Substitutions in a minibinder against RecX

The target is the regulatory protein RecX from Phascolarctobacterium.

Target sequence: MKPKVLRRKNNKTFDNEKDAYNYALTLLNYRDYSIAEMQEKLKKCSVSDADIKAVTDKLCGYGFLDEKRYALRVYDSWLAKKYYGKGYLKNTLQKRSVDDEIINEVAGLVEADAEIERCCAAADSYIKKKKINSFEDAMKVKAGLGRFLFARGFSVDLIKKTIAEKISYSGVDNYD

Starting binder sequence: MKEELLKRIEKLAKEPEYDPRVVKYLLEFYEEVKKFGDGDPEEYLELIEDIIEDFEEYLEKKR

Here is the predicted structure of the unmutated complex.
């Protein structure tokens, strides 16, 4: 049972700033939004571009919308994920149209050693069930691991180093 | 980068001295790169290129 979620079945439309503003406040009562998210939500309610701007400017002025606070919330949520890299965090913020300066500041909170540890842990979880008995096995596992880590937002340079560290063919005697 | 990589894989797969199992993997990589489209991140091809370099080194050592 999802706690405290009320589902509305009817689409809402608003033709004035006051009603759009009050609706935006009800949304913010449940969670934080990026500015772009809020604008998109209001646009789906047929709110005019002028009213969308007026509402979001007012919400920002009162501190109910705060792009950096939103980005830090996304960072906190990402921090709880074990096997996802910094690229995943940046992509999430980019998809929400967060300003690049804020994205860079928030992504800068990710320490290089922590990123390496996350990548190694993700790689270990992938390799755990794999058997490497031949050159072909090793190449297949390398390819799968590369794709797995790339999808999780790790950098190519870190992925290459991690693969080289975790998958060594020289330790397997194969004279096929 | 895509076109160059496809040529490298094709060249490797056409070498008659290579183990048939290695050729099979090279053809699988060829198809994966061939499916790569404009919407896909170019950095991913760098990972495939690194793997292909391993193939090139392995096959050279078997000569």
């Amino acid at each position: 049972m999802k706690p405290k979620v009320l589902r509305r079945k009817n689409n809402k439309t608003f033709d004035n700033e006051k009603d759009a503003y009050n609706y935006a406040l009800t949304l913010l009562n449940y969670r934080d939004y990026s500015i772009a998210e809020m604008q998109e939500k209001l646009k789906k309610c047929s709110v005019s571009d002028a009213d969308i701007k007026a509402v979001t400017d007012k919400l920002c002025g009162y501190g109910f919308l705060d792009e950096k606070r939103y980005a830090l919330r996304v960072y906190d949520s990402w921090l709880a994920k074990k096997y996802y890299g910094k690229g995943y965090l940046k992509n999430t913020l980019q998809k929400r149209s967060v300003d690049d300066e804020i994205i860079n500041e928030v992504a800068g909170l990710v320490e290089a050693d922590a990123e390496i540890e996350r990548c190694c842990a993700a790689a270990d979880s992938y390799i755990k069930k794999k058997k490497i008995n031949s050159f072909e096995d090793a190449m297949k596992v390398k390819a799968g691991l590369g794709r797995f880590l790339f999808a999780r937002g790790f950098s190519v340079d870190l992925i290459k180093k991690t693969i080289a560290e975790k998958i060594s063919y020289s330790g397997v005697d194969n004279y096929d | 980068m895509k076109e160059e990589l496809l040529k490298r894989i094709e060249k490797l797969a056409k070498e008659p001295e290579y183990d048939p199992r290695v050729v099979k993997y090279l053809l699988e990589f060829y198809e994966e790169v061939k499916k790569f489209g404009d919407g896909d991140p170019e950095e991913y091809l760098e990972l495939i290129e690194d793997i292909i370099e391993d193939f090139e080194e392995y096959l050279e050592k078997k000569r």

Every structure here is predicted, and every binding outcome is computed from those structures rather than measured.

1. Looking at proline in place of the binder's Glu43, the predicted binding verdict is unfavorable. Glu43 sits in helix 3 and rests against target Val156, whereas the proline variant cannot be placed on the target with confidence. Proline lacks a backbone amide hydrogen and may disturb the helix. The starting design remains the template, the best design so far and the basis for the next substitution.

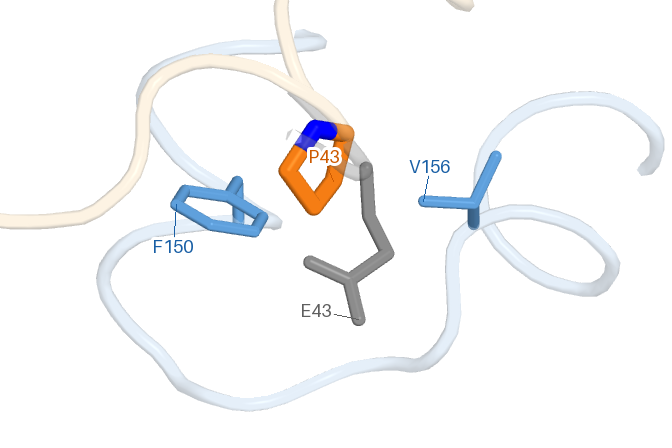
Proline in place of Glu43, with the old side chain gray, the new one orange, and target Phe150 and Val156 blue. In every panel, a dashed line is a polar contact in that particular model; the description keeps to bonds found in a majority of the models.

2. Glutamate in place of Tyr44, together with isoleucine in place of Glu46, is expected to weaken the complex. In the template, Tyr44 of helix 3 hydrogen-bonds to target Arg147 and lies against both it and Phe150, while Glu46 only grazes target Val156 and Lys160. The variant has no reliable binding mode. Losing the aromatic ring seems the likelier cause, but the substitutions are not separated, and neither is kept.

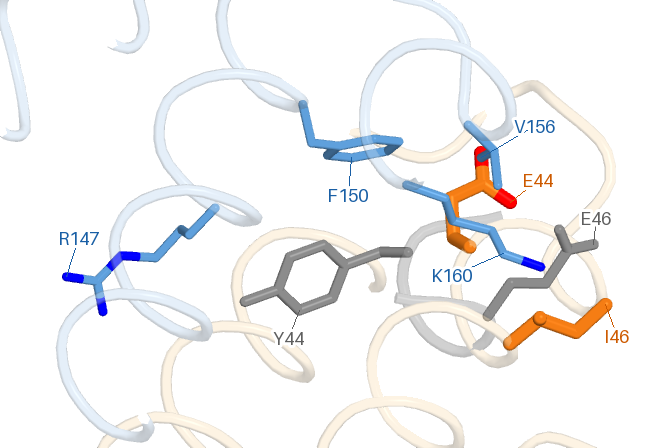
Glutamate in place of Tyr44 and isoleucine in place of Glu46, with target Arg147, Phe150, Val156 and Lys160.

3. Honestly, the mutant with valine in place of Ile51 looks like a wash in the prediction. This helix 3 isoleucine touches target Met139 and Ala143. Valine keeps Met139 and trades Ala143 for Lys142, and binder Asp54 comes against target Tyr169. The smaller hydrophobic side chain apparently does much the same job, and the template is unchanged.

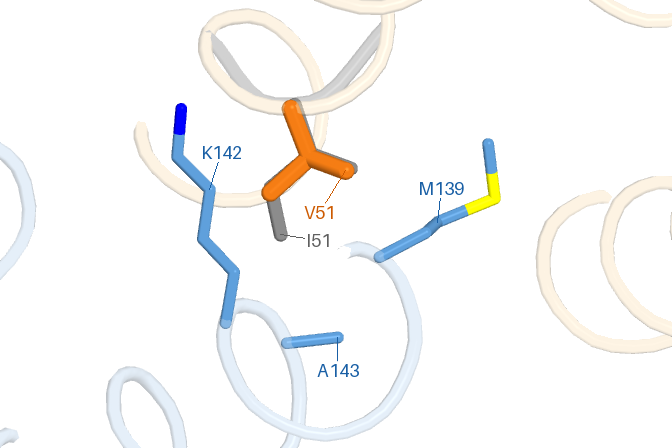
Valine in place of Ile51, with target Met139, Lys142 and Ala143.

4. When arginine in place of Tyr25 and leucine in place of Ile51 are modeled, the complex is greatly stabilized. Tyr25, in helix 2, leans on target Glu136 and Lys140, but the arginine only skims target Tyr126, Lys140, Ala143 and Gly144. Leucine keeps the contact with target Met139 and exchanges Ala143 for Lys142. The binder shifts, and its Asp19 gains a backbone hydrogen bond to target Glu136 and a salt bridge to Lys140, although binder Arg21 also nears that like-charged lysine. Packing is lost between binder Pro41, Tyr44 and Asp50 and target Phe150, Arg147 and Lys160, respectively. The benefit may lie in the new seating, and neither substitution can be credited alone. Both enter the template.

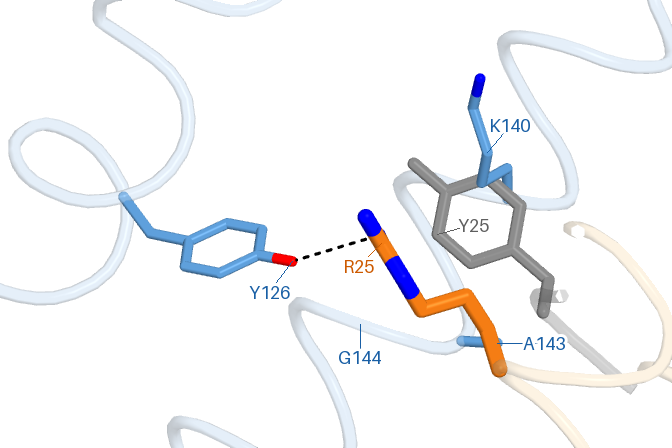
Arginine in place of Tyr25, with the old binder laid onto the new pose beside target Tyr126, Lys140, Ala143 and Gly144.

5. Here is the call for serine in place of Phe29: predicted binding is up. In the template this helix 2 ring spreads over target Ala143, Gly146, Arg147 and Phe150, whereas serine touches just Arg147. The binder moves again, so that its Asp38 forms a salt bridge with target Arg147, its Tyr44 returns to that arginine, and its Tyr18 meets target Glu136. Binder Arg21, Val22 and Glu28 give up packing against target Lys140, Glu136 and Arg147, respectively. A small side chain plausibly lets its neighbors settle around the arginine. Ser29 is carried forward.

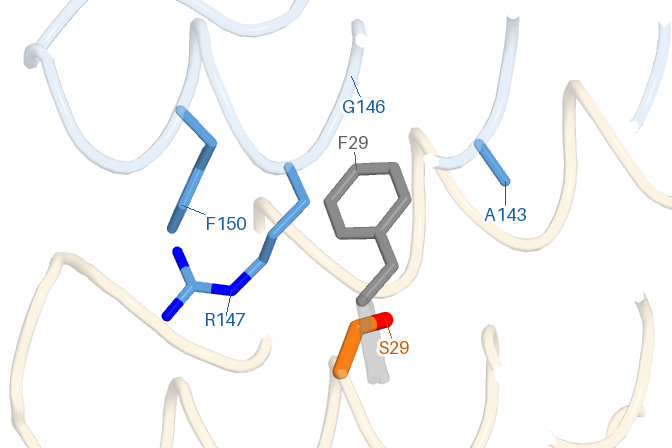
Serine in place of Phe29, with target Ala143, Gly146, Arg147 and Phe150.

6. A note on methionine in place of Gly39: computed binding goes down sharply. This loop glycine makes only glancing contact with target Phe150, and the variant finds no convincing position on the target. The loop may need a backbone conformation that glycine adopts easily, or may lack room for a large side chain. The template keeps Gly39.

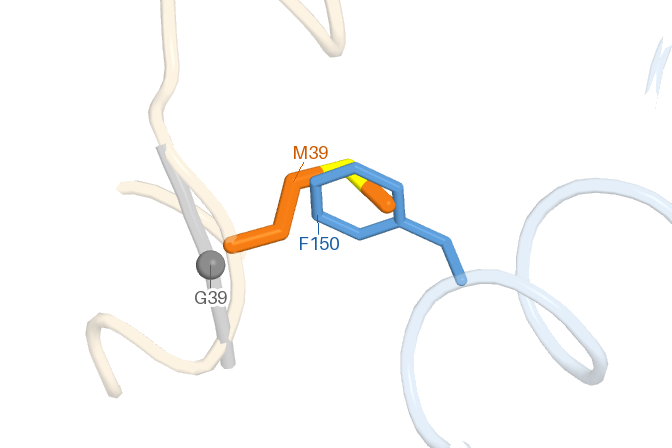
Methionine in place of Gly39, with the variant laid onto the template's pose near target Phe150.

7. Looking at histidine in place of Tyr44 and phenylalanine in place of Leu51, the predicted verdict is strongly unfavorable. Tyrosine covers target Arg147 and Phe150, but histidine retains only Phe150. Phenylalanine keeps the leucine's contacts with target Lys142 and Ala143 and adds Met139, which binder Phe55 now reaches as well. The smaller ring at 44 may leave the arginine poorly supported, or the larger side chain at 51 may crowd the interface. Both are dropped.

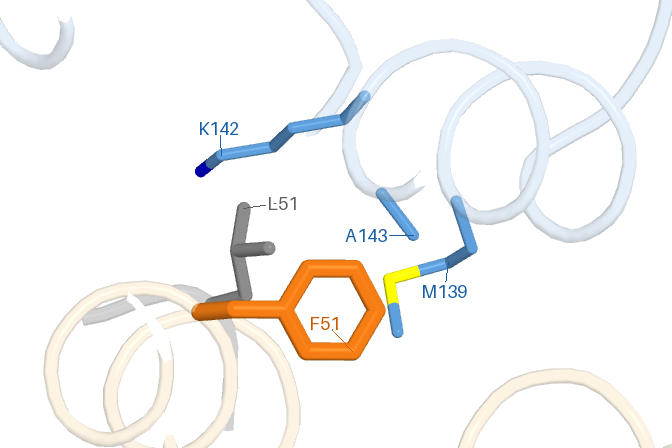
Phenylalanine in place of Leu51, with target Met139, Lys142 and Ala143.

8. Note that arginine in place of Glu32, with serine in place of Asp54, is expected to weaken the complex. Glu32 in helix 2 forms a salt bridge with target Arg147, as Asp54 in helix 3 does with target Lys142. The new arginine finds no stable partner, and the serine, along with binder Phe55, lies against target Met139. Lost charge pairing with this basic surface is a reasonable explanation, though the cost cannot be divided between the sites. Both acids stay in the template.

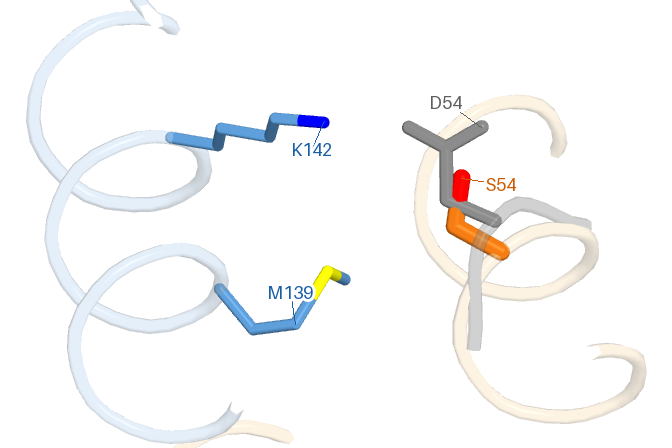
Serine in place of Asp54, with target Met139 and Lys142.

9. The mutant with glutamate in place of Asp40 honestly looks like a long way backward in the model. Either acid at this loop position scarcely reaches target Phe150, so the local contacts do not explain the result. Elsewhere, binder Asp38 loses its salt bridge to target Arg147, and target Glu136 loses the packing of binder Tyr18 and the backbone hydrogen bond from Asp19, while gaining binder Val22. The extra methylene may alter the loop enough to be felt across the interface. Asp40 is retained.

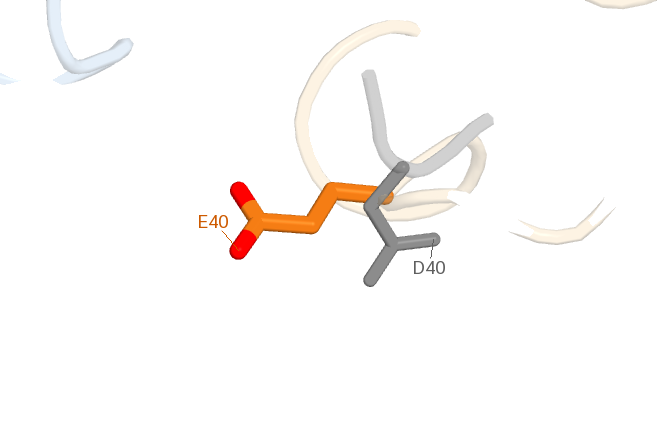
Glutamate in place of Asp40, with no target residue close enough to be drawn.

10. When glycine in place of Tyr18 and valine in place of Asp19 are modeled, the complex is stabilized. At this end of helix 2, the template has Tyr18 resting on target Glu136 and Asp19 making a backbone hydrogen bond to it. Now Gly18 makes the backbone bond, and Val19 lightly brushes target Phe135, Glu136 and Met139. Binder Leu47 gains target Val156, and binder Asp54 hydrogen-bonds to target Tyr169. Against that, binder Glu17 approaches the like-charged Glu136, and binder Leu51 and Phe55 leave target Ala143 and Phe135, respectively. The helix end may fit more comfortably, though the individual contributions are unknown. Both substitutions join the template.

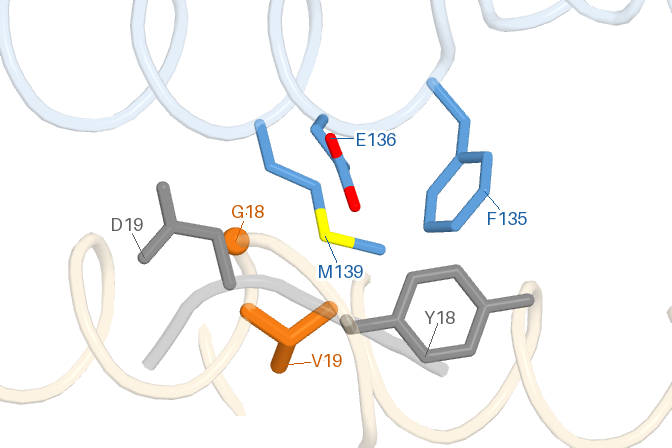
Glycine in place of Tyr18 and valine in place of Asp19, with the old binder laid onto the new pose beside target Phe135, Glu136 and Met139.

11. The call for tryptophan in place of Gly39 and aspartate in place of Tyr44 is that predicted binding is far down. Gly39 lies at the fringe of target Phe150 and Tyr44 covers target Arg147 and Phe150, but the variant yields no trustworthy arrangement. Either substitution could be responsible, since the result echoes both the bulky loop residue of step 6 and the tyrosine replacements of steps 2 and 7. The template stands.

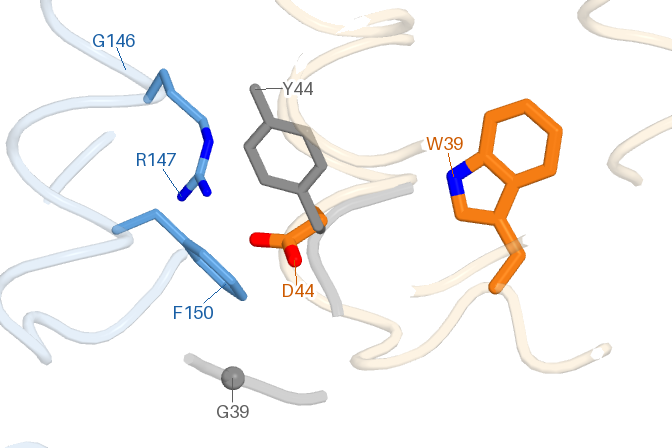
Tryptophan in place of Gly39 and aspartate in place of Tyr44, laid onto the template's pose with target Gly146, Arg147 and Phe150.

12. A note on lysine in place of Glu17 and phenylalanine in place of Asp54: modeled binding goes down. The loop residue Glu17 sits against target Glu136, and lysine removes that like-charge pairing without making a lasting contact of its own. Phenylalanine gives up the aspartate's salt bridge to target Lys142 and its hydrogen bond and packing with Tyr169, lying instead on target Phe135 and Lys142. Binder Val19 and Leu51 gain packing, Leu59 and Lys62 lose it, and binder Arg21 nears the like-charged target Lys140. The lost polar contacts probably outweigh any relief at 17, and neither substitution is kept.

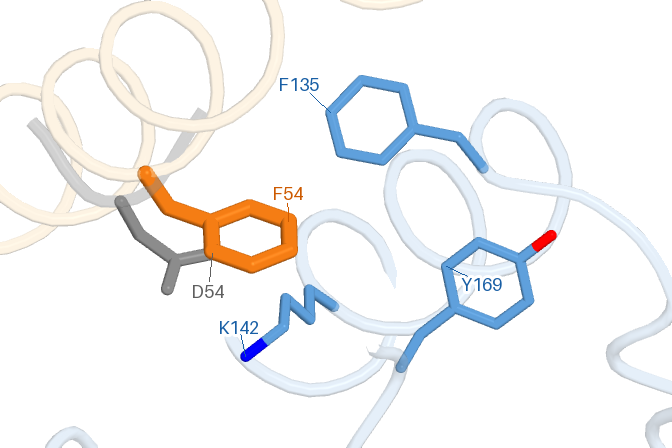
Phenylalanine in place of Asp54, with target Phe135, Lys142 and Tyr169.

13. Looking at asparagine in place of Asp38 and glutamine in place of Leu51, the computed verdict is strongly unfavorable. In the template, Asp38 reaches from the loop to pair with target Arg147, and Leu51 lies along target Lys142. The variant's placement is too uncertain to read contacts from. Neutralizing the acid could be costly, as could putting a polar amide at a hydrophobic position. The template is unchanged.

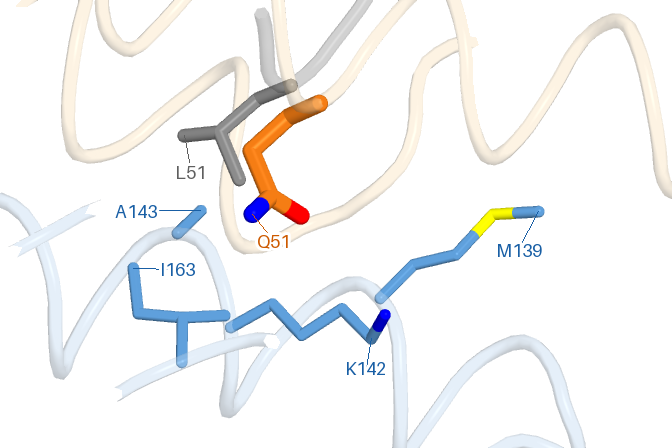
Glutamine in place of Leu51, laid onto the template's pose with target Met139, Lys142, Ala143 and Ile163.

14. Asparagine in place of Asp54 is expected to weaken the complex severely. The aspartate pairs with target Lys142 and both touches and hydrogen-bonds to target Tyr169, while the variant gives no dependable complex. Asparagine is nearly the same size and is the only substitution here, which points to the negative charge as what matters. That agrees with the losses in steps 8 and 12, although the contacts do not show why those are milder. Asp54 stays.

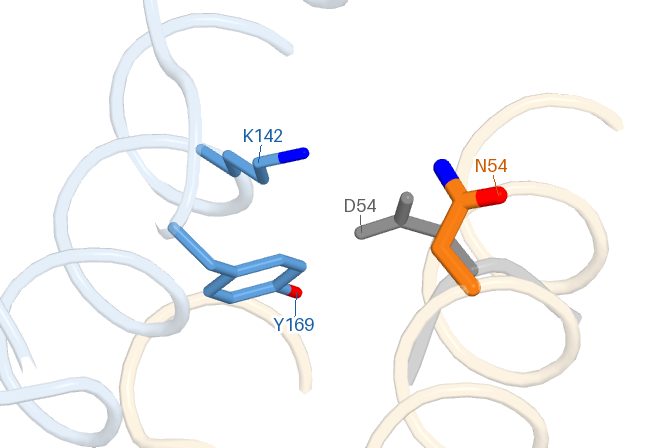
Asparagine in place of Asp54, laid onto the template's pose with target Lys142 and Tyr169.

15. Honestly, the mutant with tryptophan in place of Glu43 looks like a major setback in the prediction. Glu43 only grazes target Phe150 and Val156, whereas the indole lies across target Gly146, Phe150, Val156 and Ile159. The binder shifts, bringing its Pro20 onto target Met139, its Asp40 onto Phe150 and its Glu46 into a salt bridge with target Lys160. Meanwhile binder Leu26 and Ser29 come off target Ala143 and Arg147, and binder Glu17 leaves target Glu136. The large ring seems to win local contact at the expense of the seating of helix 2, and it is not kept.

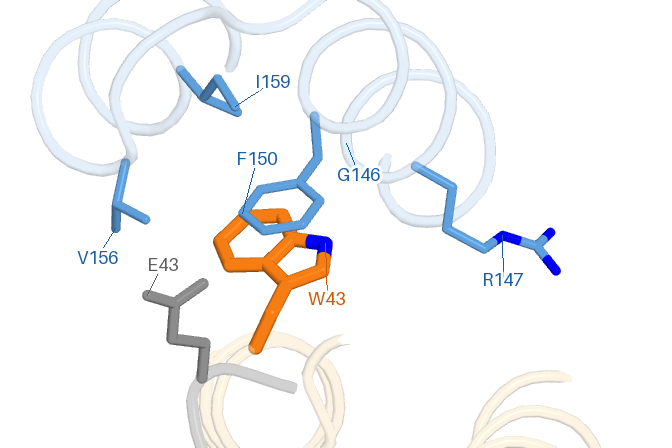
Tryptophan in place of Glu43, with the old binder laid onto the new pose beside target Gly146, Arg147, Phe150, Val156 and Ile159.

16. When isoleucine in place of Phe55 and proline in place of Tyr58 are modeled, the complex is greatly destabilized. In the template, Phe55 contacts target Met139, and Tyr58 lies against target Phe135 and Tyr169 while hydrogen-bonding to Asp173. No binding mode emerges clearly for the variant. Removing the rings probably strips packing from this end of helix 3, and proline may also break the helix. Both are discarded.

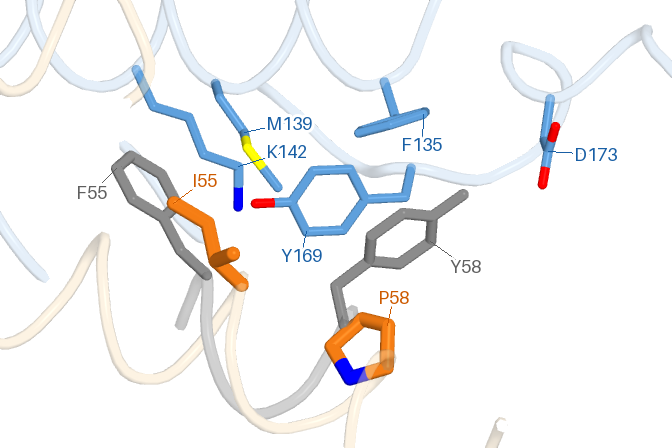
Isoleucine in place of Phe55 and proline in place of Tyr58, laid onto the template's pose with target Phe135, Met139, Lys142, Tyr169 and Asp173.

The best design overall is the template from step 10, which carries Gly18, Val19, Arg25, Ser29 and Leu51. Its interface is modeled with confidence, and it is predicted to bind far better than the starting design.

Final binder sequence: MKEELLKRIEKLAKEPEGVPRVVKRLLESYEEVKKFGDGDPEEYLELIEDLIEDFEEYLEKKR

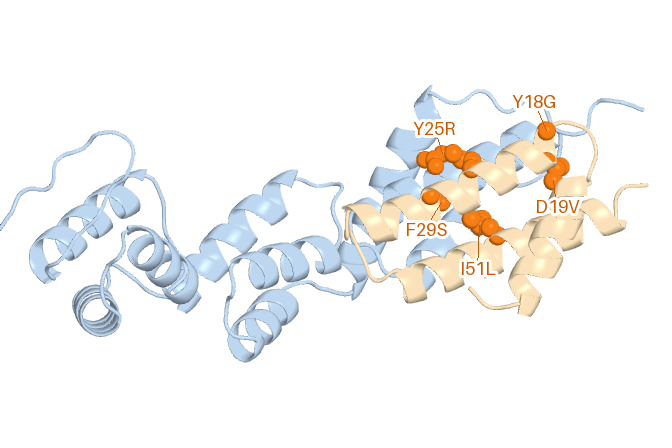
The whole final complex, with the target pale blue, the binder pale orange, and the side chains that differ from the start as orange spheres.

Against this target, the predictions favor a binder that meets the basic side chains with acids. Binder Asp54, facing target Lys142 and Tyr169, is the clearest case, since even its amide counterpart does poorly. Binder Glu32 and Asp38 pair with target Arg147, though each is tested only alongside another substitution.

Around those charges, the predictions favor aromatic and aliphatic packing from helix 3. Binder Tyr44 covers target Arg147 and Phe150, Leu47 meets target Gly146, Val156 and Ile159, and a medium-sized aliphatic residue at 51 lies along target Lys142. Binder Phe55, Tyr58 and Leu59 cover the patch formed by target Phe135, Met139 and Tyr169. In helix 2, binder Val22, Leu26 and Val33 add compact hydrophobic contacts, and serine suits position 29 better than phenylalanine. Gly18, with its backbone bond to target Glu136, is favored as a pair with Val19, as Arg25 is with Leu51.

The predictions disfavor removing the paired acids, replacing Tyr44, putting proline in helix 3, adding bulk at binder positions 39 or 43, and even lengthening Asp40. They appear to reward the seating of both helices together more than extra contact from any single side chain.